# Side-chain requirements for an antibody Fv against a DUF7455 protein

The target was a DUF7455 domain-containing protein, possibly represented here by a single domain.

Target sequence: MTTAVADRKLTTVDRCDRCGAQAYVRVVLGASGGELLFCAHHARAVEPNLRPLSSDWHDETGRLHEKAPVPVD

Starting antibody Fv: VH: QVQLQESGAGLVKPSETLSLTCGVAGGSISDATWSWIRQPPGKGLEWIGEIDRKGVTFYNPSLKSRVTISVDTSKSQFSLKLSSVTAADTAVYYCARPMNEGSENDALAYWGQGTLVTVSS VL: DIQMTQSPSILSASVGDRVTITCRASQSIDDNLAWYQQKPGKAPTLVIYDASNLQSGVPSRFSGTESGTEFTLTISSLQPDDFATYYCQQTGLLPWTFGQGTKLEIK

Predicted complex (target, then binder):
Amino acid sequence: MTTAVADRKLTTVDRCDRCGAQAYVRVVLGASGGELLFCAHHARAVEPNLRPLSSDWHDETGRLHEKAPVPVD
Amino acid sequence: QVQLQESGAGLVKPSETLSLTCGVAGGSISDATWSWIRQPPGKGLEWIGEIDRKGVTFYNPSLKSRVTISVDTSKSQFSLKLSSVTAADTAVYYCARPMNEGSENDALAYWGQGTLVTVSS
Amino acid sequence: DIQMTQSPSILSASVGDRVTITCRASQSIDDNLAWYQQKPGKAPTLVIYDASNLQSGVPSRFSGTESGTEFTLTISSLQPDDFATYYCQQTGLLPWTFGQGTKLEIK
């Protein structure tokens, strides 16, 4: 069964928690259930440190082939 | 224009905790990632860690067990605590912030003036 | 951790010289490289971001280039104000790391 949160696509209102650019990755932390959002750059930069702590790693960075420039916030 | 200033005790005894505060003016502390950098006298720069817009911290593994970075939004300040210090922790400590919000760039465009902390036995 | 190896450690040059400083990353970091200038007793100041982009207010005699994992800072005609220590920094993978620095001295 798929929940609305699990299926929700990231849009231009979803902003990277580190820099404020458009987010393409959503992370749910296993310990707290907290949700974090990252742009493609920051997702790559944090993945080795953060992914082992996550219960969900939702990655839409494949969409960058469809949106070559990163939108300004 | 964003302005940063470090403050705290300049002398710390070995085995004690180094504690610094960075005051932030000219911008919202909630809108950026905030970093601590250090430089031993006559040596290079070392990234200590940072705290992001949601309060999530990332620390240099070499210091991770001894470092705490936190934010006080009501005072527009963020802080560094480094526990169990030794002479090796003597350094100039800088607070810093990356380029404008909305940029994926982590280059540090804004720096405080730096404050020397000496660990004296 | 990504190791940044800077060369040379010390560079002696004269006003008017063209100088280059090199920084090599131990693995790919794309263009996630910054260059900083630091004068004695002062905080570093940003010179180049994303390997080749000039920070606002930095003179056009400064430029940055990259080839694979090797990054170069060039000053085309050295001025008295340019004698300083230069550091590179990678921001491709946490923890962020700096090169050990290049001290640019007057010959």
């Amino acid at each position: 069964m798929t929940t609305a949160v699990a299926d929700r696509k990231l849009t231009t209102v979803d902003r990277c928690d580190r820099c404020g650019a458009q987010a393409y990755v959503r992370v749910v932390l296993g310990a707290s259930g907290g949700e974090l959002l990252f742009c493609a750059h920051h997702a790559r930069a944090v993945e080795p440190n953060l992914r082992p702590l996550s219960s969900d790693w939702h990655d839409e960075t494949g969409r960058l082939h469809e949106k070559a420039p990163v939108p300004v916030d | 224009q964003v302005q940063l200033q470090e403050s705290g005790a300049g002398l710390v005894k070995p085995s004690e905790t180094l504690s610094l505060t960075c005051g932030v003016a000219g911008g919202s502390i909630s809108d950026a990632t905030w970093s601590w950098i250090r430089q031993p006298p006559g040596k290079g720069l070392e990234w200590i860690g940072e705290i992001d817009r949601k309060g999530v911290t990332f620390y240099n593994p070499s210091l991770k067990s001894r470092v705490t970075i936190s934010v006080d939004t009501s005072k527009s300040q963020f802080s560094l605590k480094l526990s169990s210090v030794t002479a090796a922790d003597t350094a100039v400590y800088y607070c810093a912030r990356p380029m404008n919000e909305g940029s994926e760039n982590d280059a540090l465009a804004y720096w405080g003036q730096g404050t020397l902390v000496t660990v004296s036995s | 951790d990504i190791q940044m190896t800077q060369s040379p450690s010390i560079l002696s040059a004269s006003v008017g010289d063209r100088v280059t400083i090199t920084c090599r990353a131990s693995q790919s970091i794309d263009d996630n490289l910054a260059w900083y200038q630091q004068k004695p007793g002062k905080a570093p100041t940003l010179v180049i971001y994303d390997a080749s982009n000039l920070q606002s207010g930095v003179p056009s005699r400064f430029s940055g280039t990259e080839s694979g994992t090797e990054f170069t800072l060039t000053i085309s005609s050295l001025q008295p104000d340019d004698f300083a220590t230069y550091y590179c920094q990678q921001t491709g993978l946490l923890p962020w790391t700096f090169g050990q620095g290049t001290k640019l001295e007057i010959k």

The site comprised a loop from C16 to A21, strand residues E35 and L36, the loop residue C39, and a helical surface beginning at H41. Binder residues are labelled VH or VL and numbered sequentially along each chain, without an antibody numbering scheme. Nothing was assayed; all structures and effects on binding were computed predictions. Each mutant was made from, and compared with, the running best, initially the starting design.

## Contacts from CDR-L3, CDR-H2 and CDR-H3

In a word, predicted binding with L to P at position 94 of VL was worse. The leucine had rested against target V46 and formed a backbone hydrogen bond with target A45. Proline touched A45 but made neither original contact, and its lack of an amide hydrogen plausibly explained the missing bond. VL W96 also lost its packing against target A45.

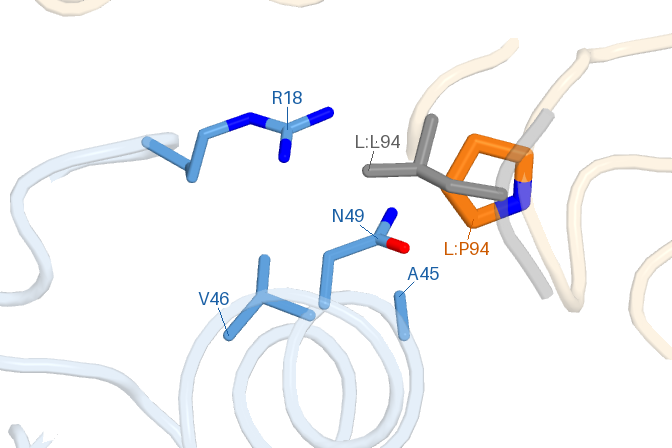
L to P at VL position 94, with the old side chain in gray, the new one in orange, and target R18, A45, V46 and N49 in blue. Here and below, any dashes link polar atoms that lie close in one sampled model; a bond that most other predictions lack is treated as absent in the text.

G to R at position 55 of VH seemed neutral for predicted binding. Neither residue made steady contact with the target from this CDR-H2 position, so the added charge apparently found no partner. Elsewhere, the salt bridge between VL D30 and target R44 disappeared. Glycine was retained.

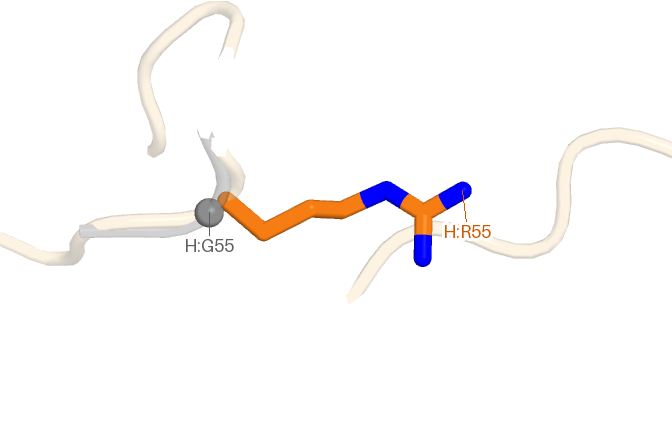
G to R at VH position 55, with no target residue near enough to draw.

The mutant with D to Y at position 106 of VH looked like a large step backward in the predictions. This CDR-H3 aspartate had hydrogen-bonded to target H41 and H42 while lying against H42. The tyrosine mutant could not be placed reliably, leaving its contacts unknown. A compact carboxylate probably suited the histidine pair better than a bulky aromatic ring.

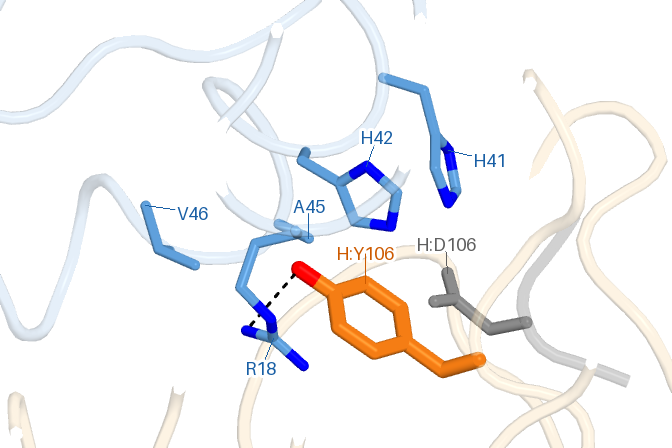
D to Y at VH position 106, with target R18, H41, H42, A45 and V46.

With E to K at position 104 of VH, affinity was expected to fall. Glutamate had lain against target C19, A21, C39 and H41, with a hydrogen bond from its backbone to H41. Lysine kept only the packing against H41, which suggested that a longer, positively charged side chain fitted poorly where loop and helix met.

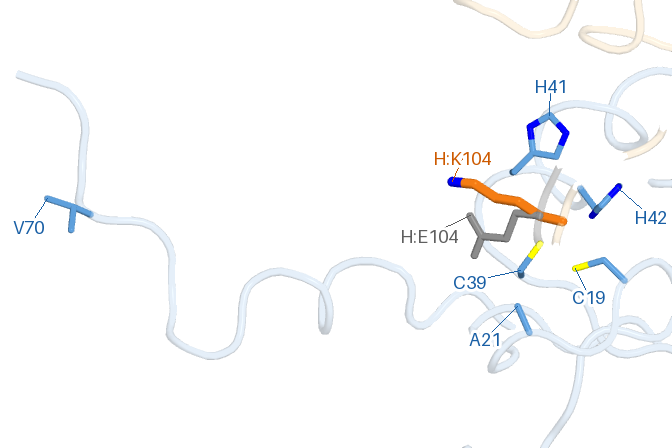
E to K at VH position 104, with target residues including C19, A21, C39 and H41.

## CDR-L1 and the CDR-H2 surface

The binder bearing D to G at position 30 of VL was predicted to engage the target about as tightly as the running best. Glycine gave up the salt bridge to target R44 and made no steady contact in its place. That bridge therefore appeared to contribute little, as is common when water competes for both charges. The edit was not kept.

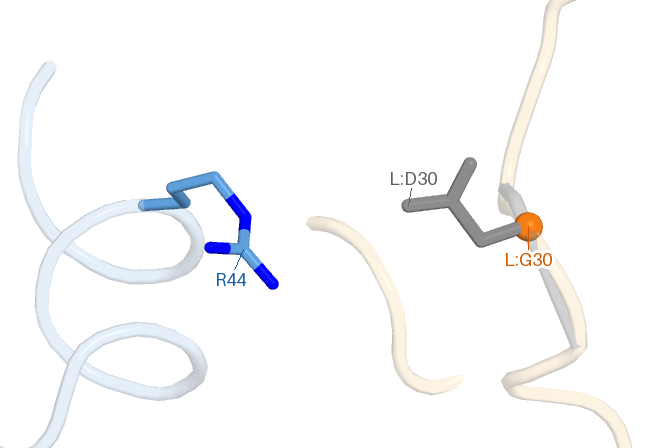
D to G at VL position 30, with target R44.

Judged against the running best, R to N at position 53 of VH gave a looser modelled hold. Arginine had hydrogen-bonded to the backbone of target C16, shared a backbone bond with D17, and leaned on D17 and R18. No dependable binding geometry emerged for the mutant, although asparagine may simply have been too short to span this loop.

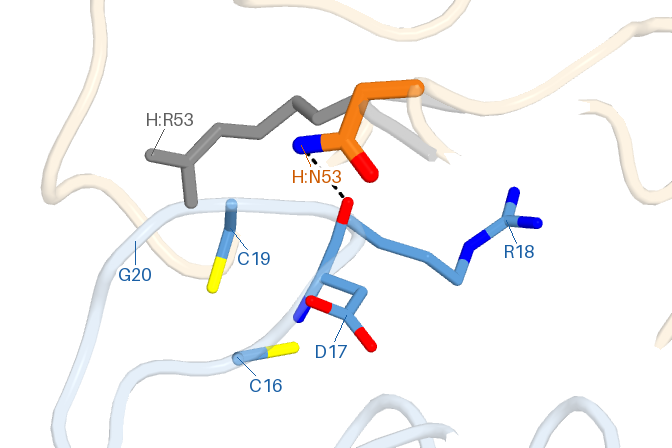
R to N at VH position 53, with target C16 through G20.

The computed verdict on V to L at position 56 of VH was an improvement. Valine had contacted target L36, whereas leucine reached target L50, and VH K54 now lay against L36. The extra carbon seemed to let CDR-H2 cover both hydrophobic residues. This mutant became the running best.

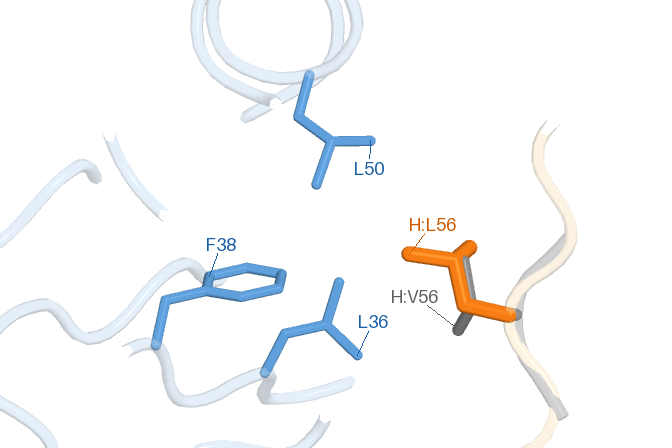
V to L at VH position 56, with target L36, F38 and L50.

## CDR-H3 and CDR-L3 along the loop and helix

E to L at position 104 of VH appeared to hurt predicted binding severely. Leucine preserved the contact with target C39 and the backbone hydrogen bond to H41, but no longer packed against A21 or H41. Both replacements tried here had thus lost A21, suggesting that glutamate's shape and polarity fitted this junction. The contacts did not explain why the penalty was so large.

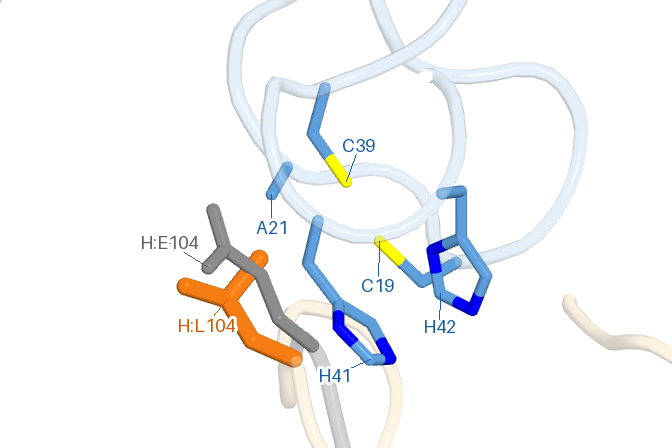
E to L at VH position 104, with target C19, A21, C39, H41 and H42.

The mutant with L to A at position 94 of VL looked like a setback in the model. Alanine kept the backbone bond to target A45 and added one to N49, but lost leucine's contact with V46. Backbone hydrogen bonding was apparently insufficient here without a larger side chain.

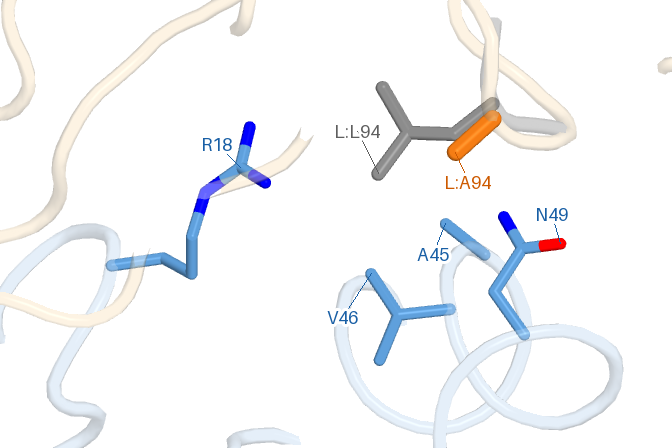
L to A at VL position 94, with target R18, A45, V46 and N49.

For a binder carrying E to D at position 101 of VH, affinity was expected to hold steady. Glutamate had only grazed target C19, and the shorter aspartate made no lasting contact. There was seemingly little to lose, and the running best was unchanged.

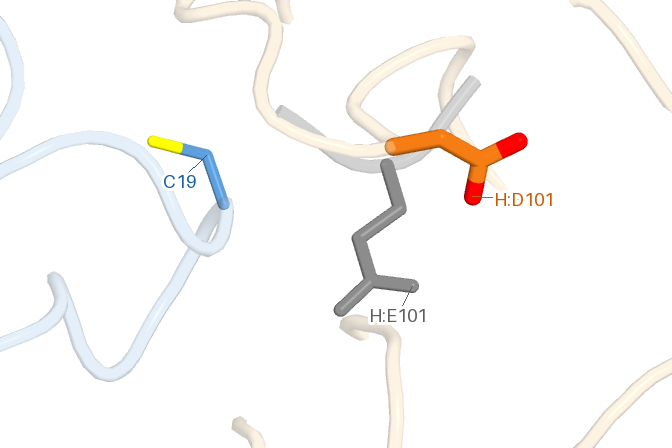
E to D at VH position 101, with target C19.

With L to I at position 94 of VL, the binder was modelled to engage about as tightly as the running best. Isoleucine kept the backbone bond to target A45 but, like alanine, lost the V46 contact, so that loss alone could not explain alanine's penalty. Together, the substitutions suggested a need for both a backbone NH and aliphatic bulk. Leucine stayed in place.

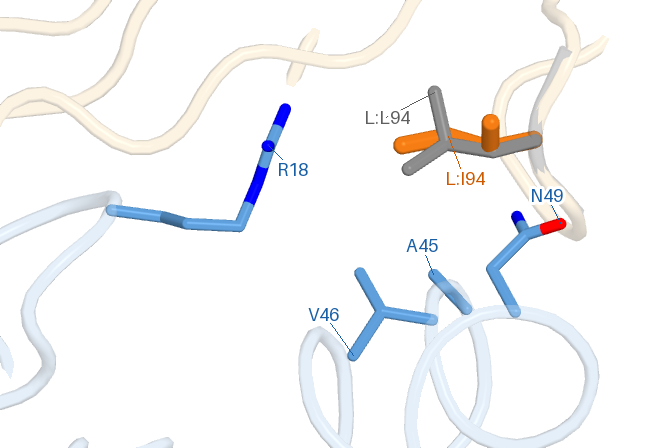
L to I at VL position 94, with target R18, A45, V46 and N49.

## The CDR-H1 and CDR-H2 face

Relative to the running best, T to V at position 33 of VH gave a firmer predicted hold. Threonine had hydrogen-bonded to the backbone of target R18, whereas valine, with a methyl in place of the hydroxyl, packed against that residue. Arginine has a substantial nonpolar stem, and contact with it may have been worth more than a hydrogen bond formed at the cost of shedding water. The edit was carried forward alongside VH L56.

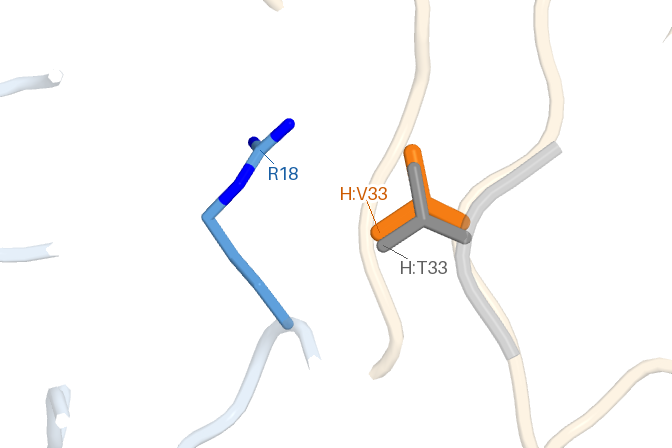
T to V at VH position 33, with target R18.

The predicted effect of I to V at position 29 of VH was, in short, neutral. Neither side chain touched the target consistently, and no contacts changed elsewhere. Isoleucine was retained.

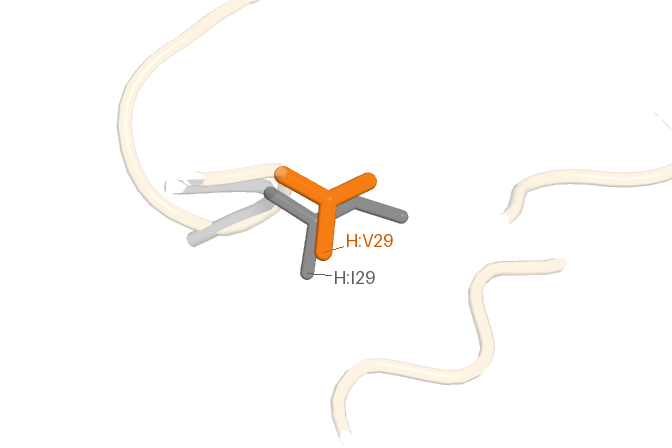
I to V at VH position 29, with no target residue near enough to draw.

F to L at position 58 of VH looked like a step backward for modelled binding. In the running best, the ring lay across target V46, N49 and L50, while leucine merely brushed L50. A broad aromatic face probably covered this helical patch more fully. A new salt bridge between VH D106 and target R18 did not make up the difference.

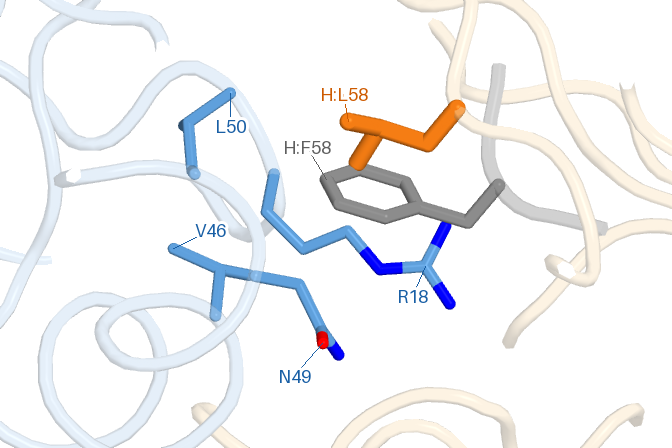
F to L at VH position 58, with target R18, V46, N49 and L50.

When R to N at position 53 of VH recurred, now alongside VH V33 and L56, affinity was again predicted to fall. Asparagine hydrogen-bonded to the backbone of target D17, but lacked arginine's bond to C16, its main-chain pairing with D17 and its packing there. This supported the inference that the target loop favored a longer side chain.

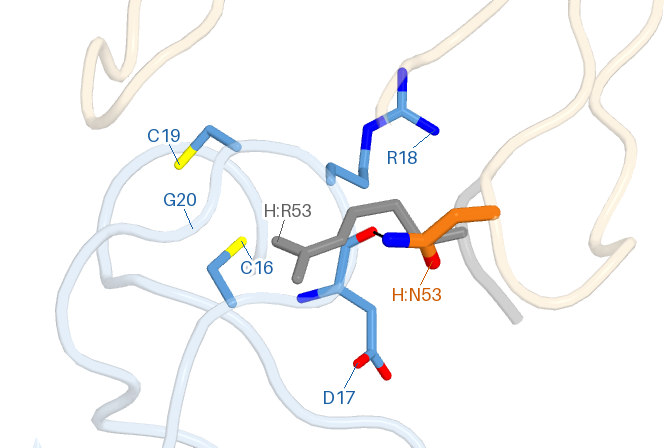
R to N at VH position 53, with target C16, D17, R18, C19 and G20.

## Positions facing target C19 and P48

The binder bearing S to F at position 103 of VH was computed to bind about as tightly as the running best. Serine and phenylalanine each made only glancing contact with target C19, so the ring apparently found no surface to cover. The edit was not adopted.

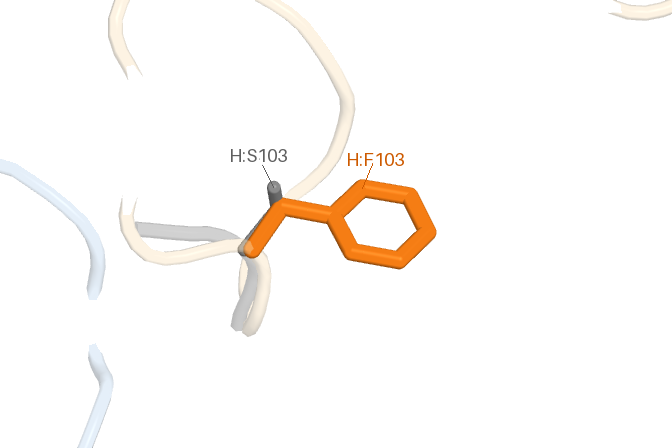
S to F at VH position 103, with no target residue near enough to draw.

Compared with the running best, L to I at position 93 of VL made the predicted hold firmer. Leucine had touched target A45 and P48; isoleucine kept only P48, while VH R53 regained its packing against target R18. Branching nearer the backbone may have adjusted how the Fv sat, but the local contacts did not explain the gain. The edit was kept.

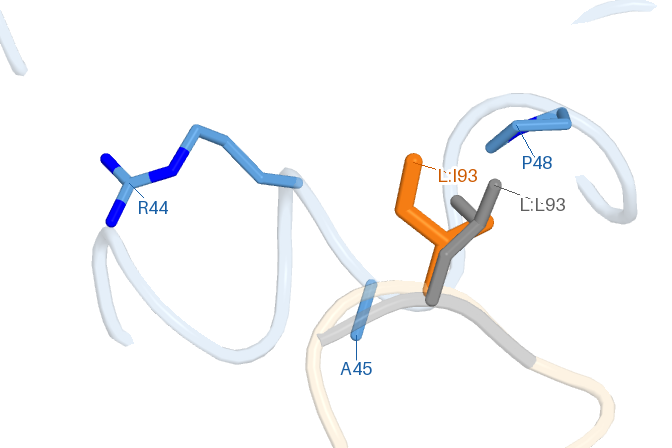
L to I at VL position 93, with target R44, A45 and P48.

## The interface as a whole

The best design combined T to V at position 33 and V to L at position 56 of VH with L to I at position 93 of VL. It was predicted to bind far better than the starting design, with moderate confidence in the modelled interface.

Final design: VH: QVQLQESGAGLVKPSETLSLTCGVAGGSISDAVWSWIRQPPGKGLEWIGEIDRKGLTFYNPSLKSRVTISVDTSKSQFSLKLSSVTAADTAVYYCARPMNEGSENDALAYWGQGTLVTVSS VL: DIQMTQSPSILSASVGDRVTITCRASQSIDDNLAWYQQKPGKAPTLVIYDASNLQSGVPSRFSGTESGTEFTLTISSLQPDDFATYYCQQTGILPWTFGQGTKLEIK

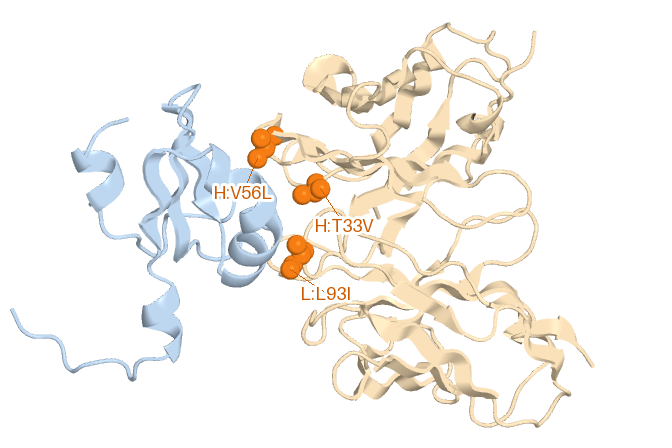
The final complex, with the target in pale blue, the binder in pale orange, and side chains that differ from the start as orange spheres.

Along the target loop, the predictions favored a small nonpolar residue at VH 33 against target R18, and the reach of arginine at VH 53. Salt bridges from VH E50 to target R18 and from VH K54 to target D17 accompanied these, although neither position was varied. Around target H41 and H42, the preference was for acidic side chains, namely VH E104 and D106.

Farther along the helical surface, the predictions favored hydrophobic residues of particular shapes: leucine at VH 56 for target L50, an aromatic ring at VH 58, and isoleucine at VL 93 beside target P48. At VL 94, either leucine or isoleucine supplied bulk while preserving the backbone bond to target A45.

The edits tried at VH 29, 55, 101 and 103 and at VL 30 made little predicted difference. The changes to avoid, on these predictions, were proline or alanine at VL 94, smaller side chains at VH 53 or 58, charge reversal at VH 104 and, above all, leucine at VH 104 or tyrosine at VH 106 in place of the acids facing the target's histidines.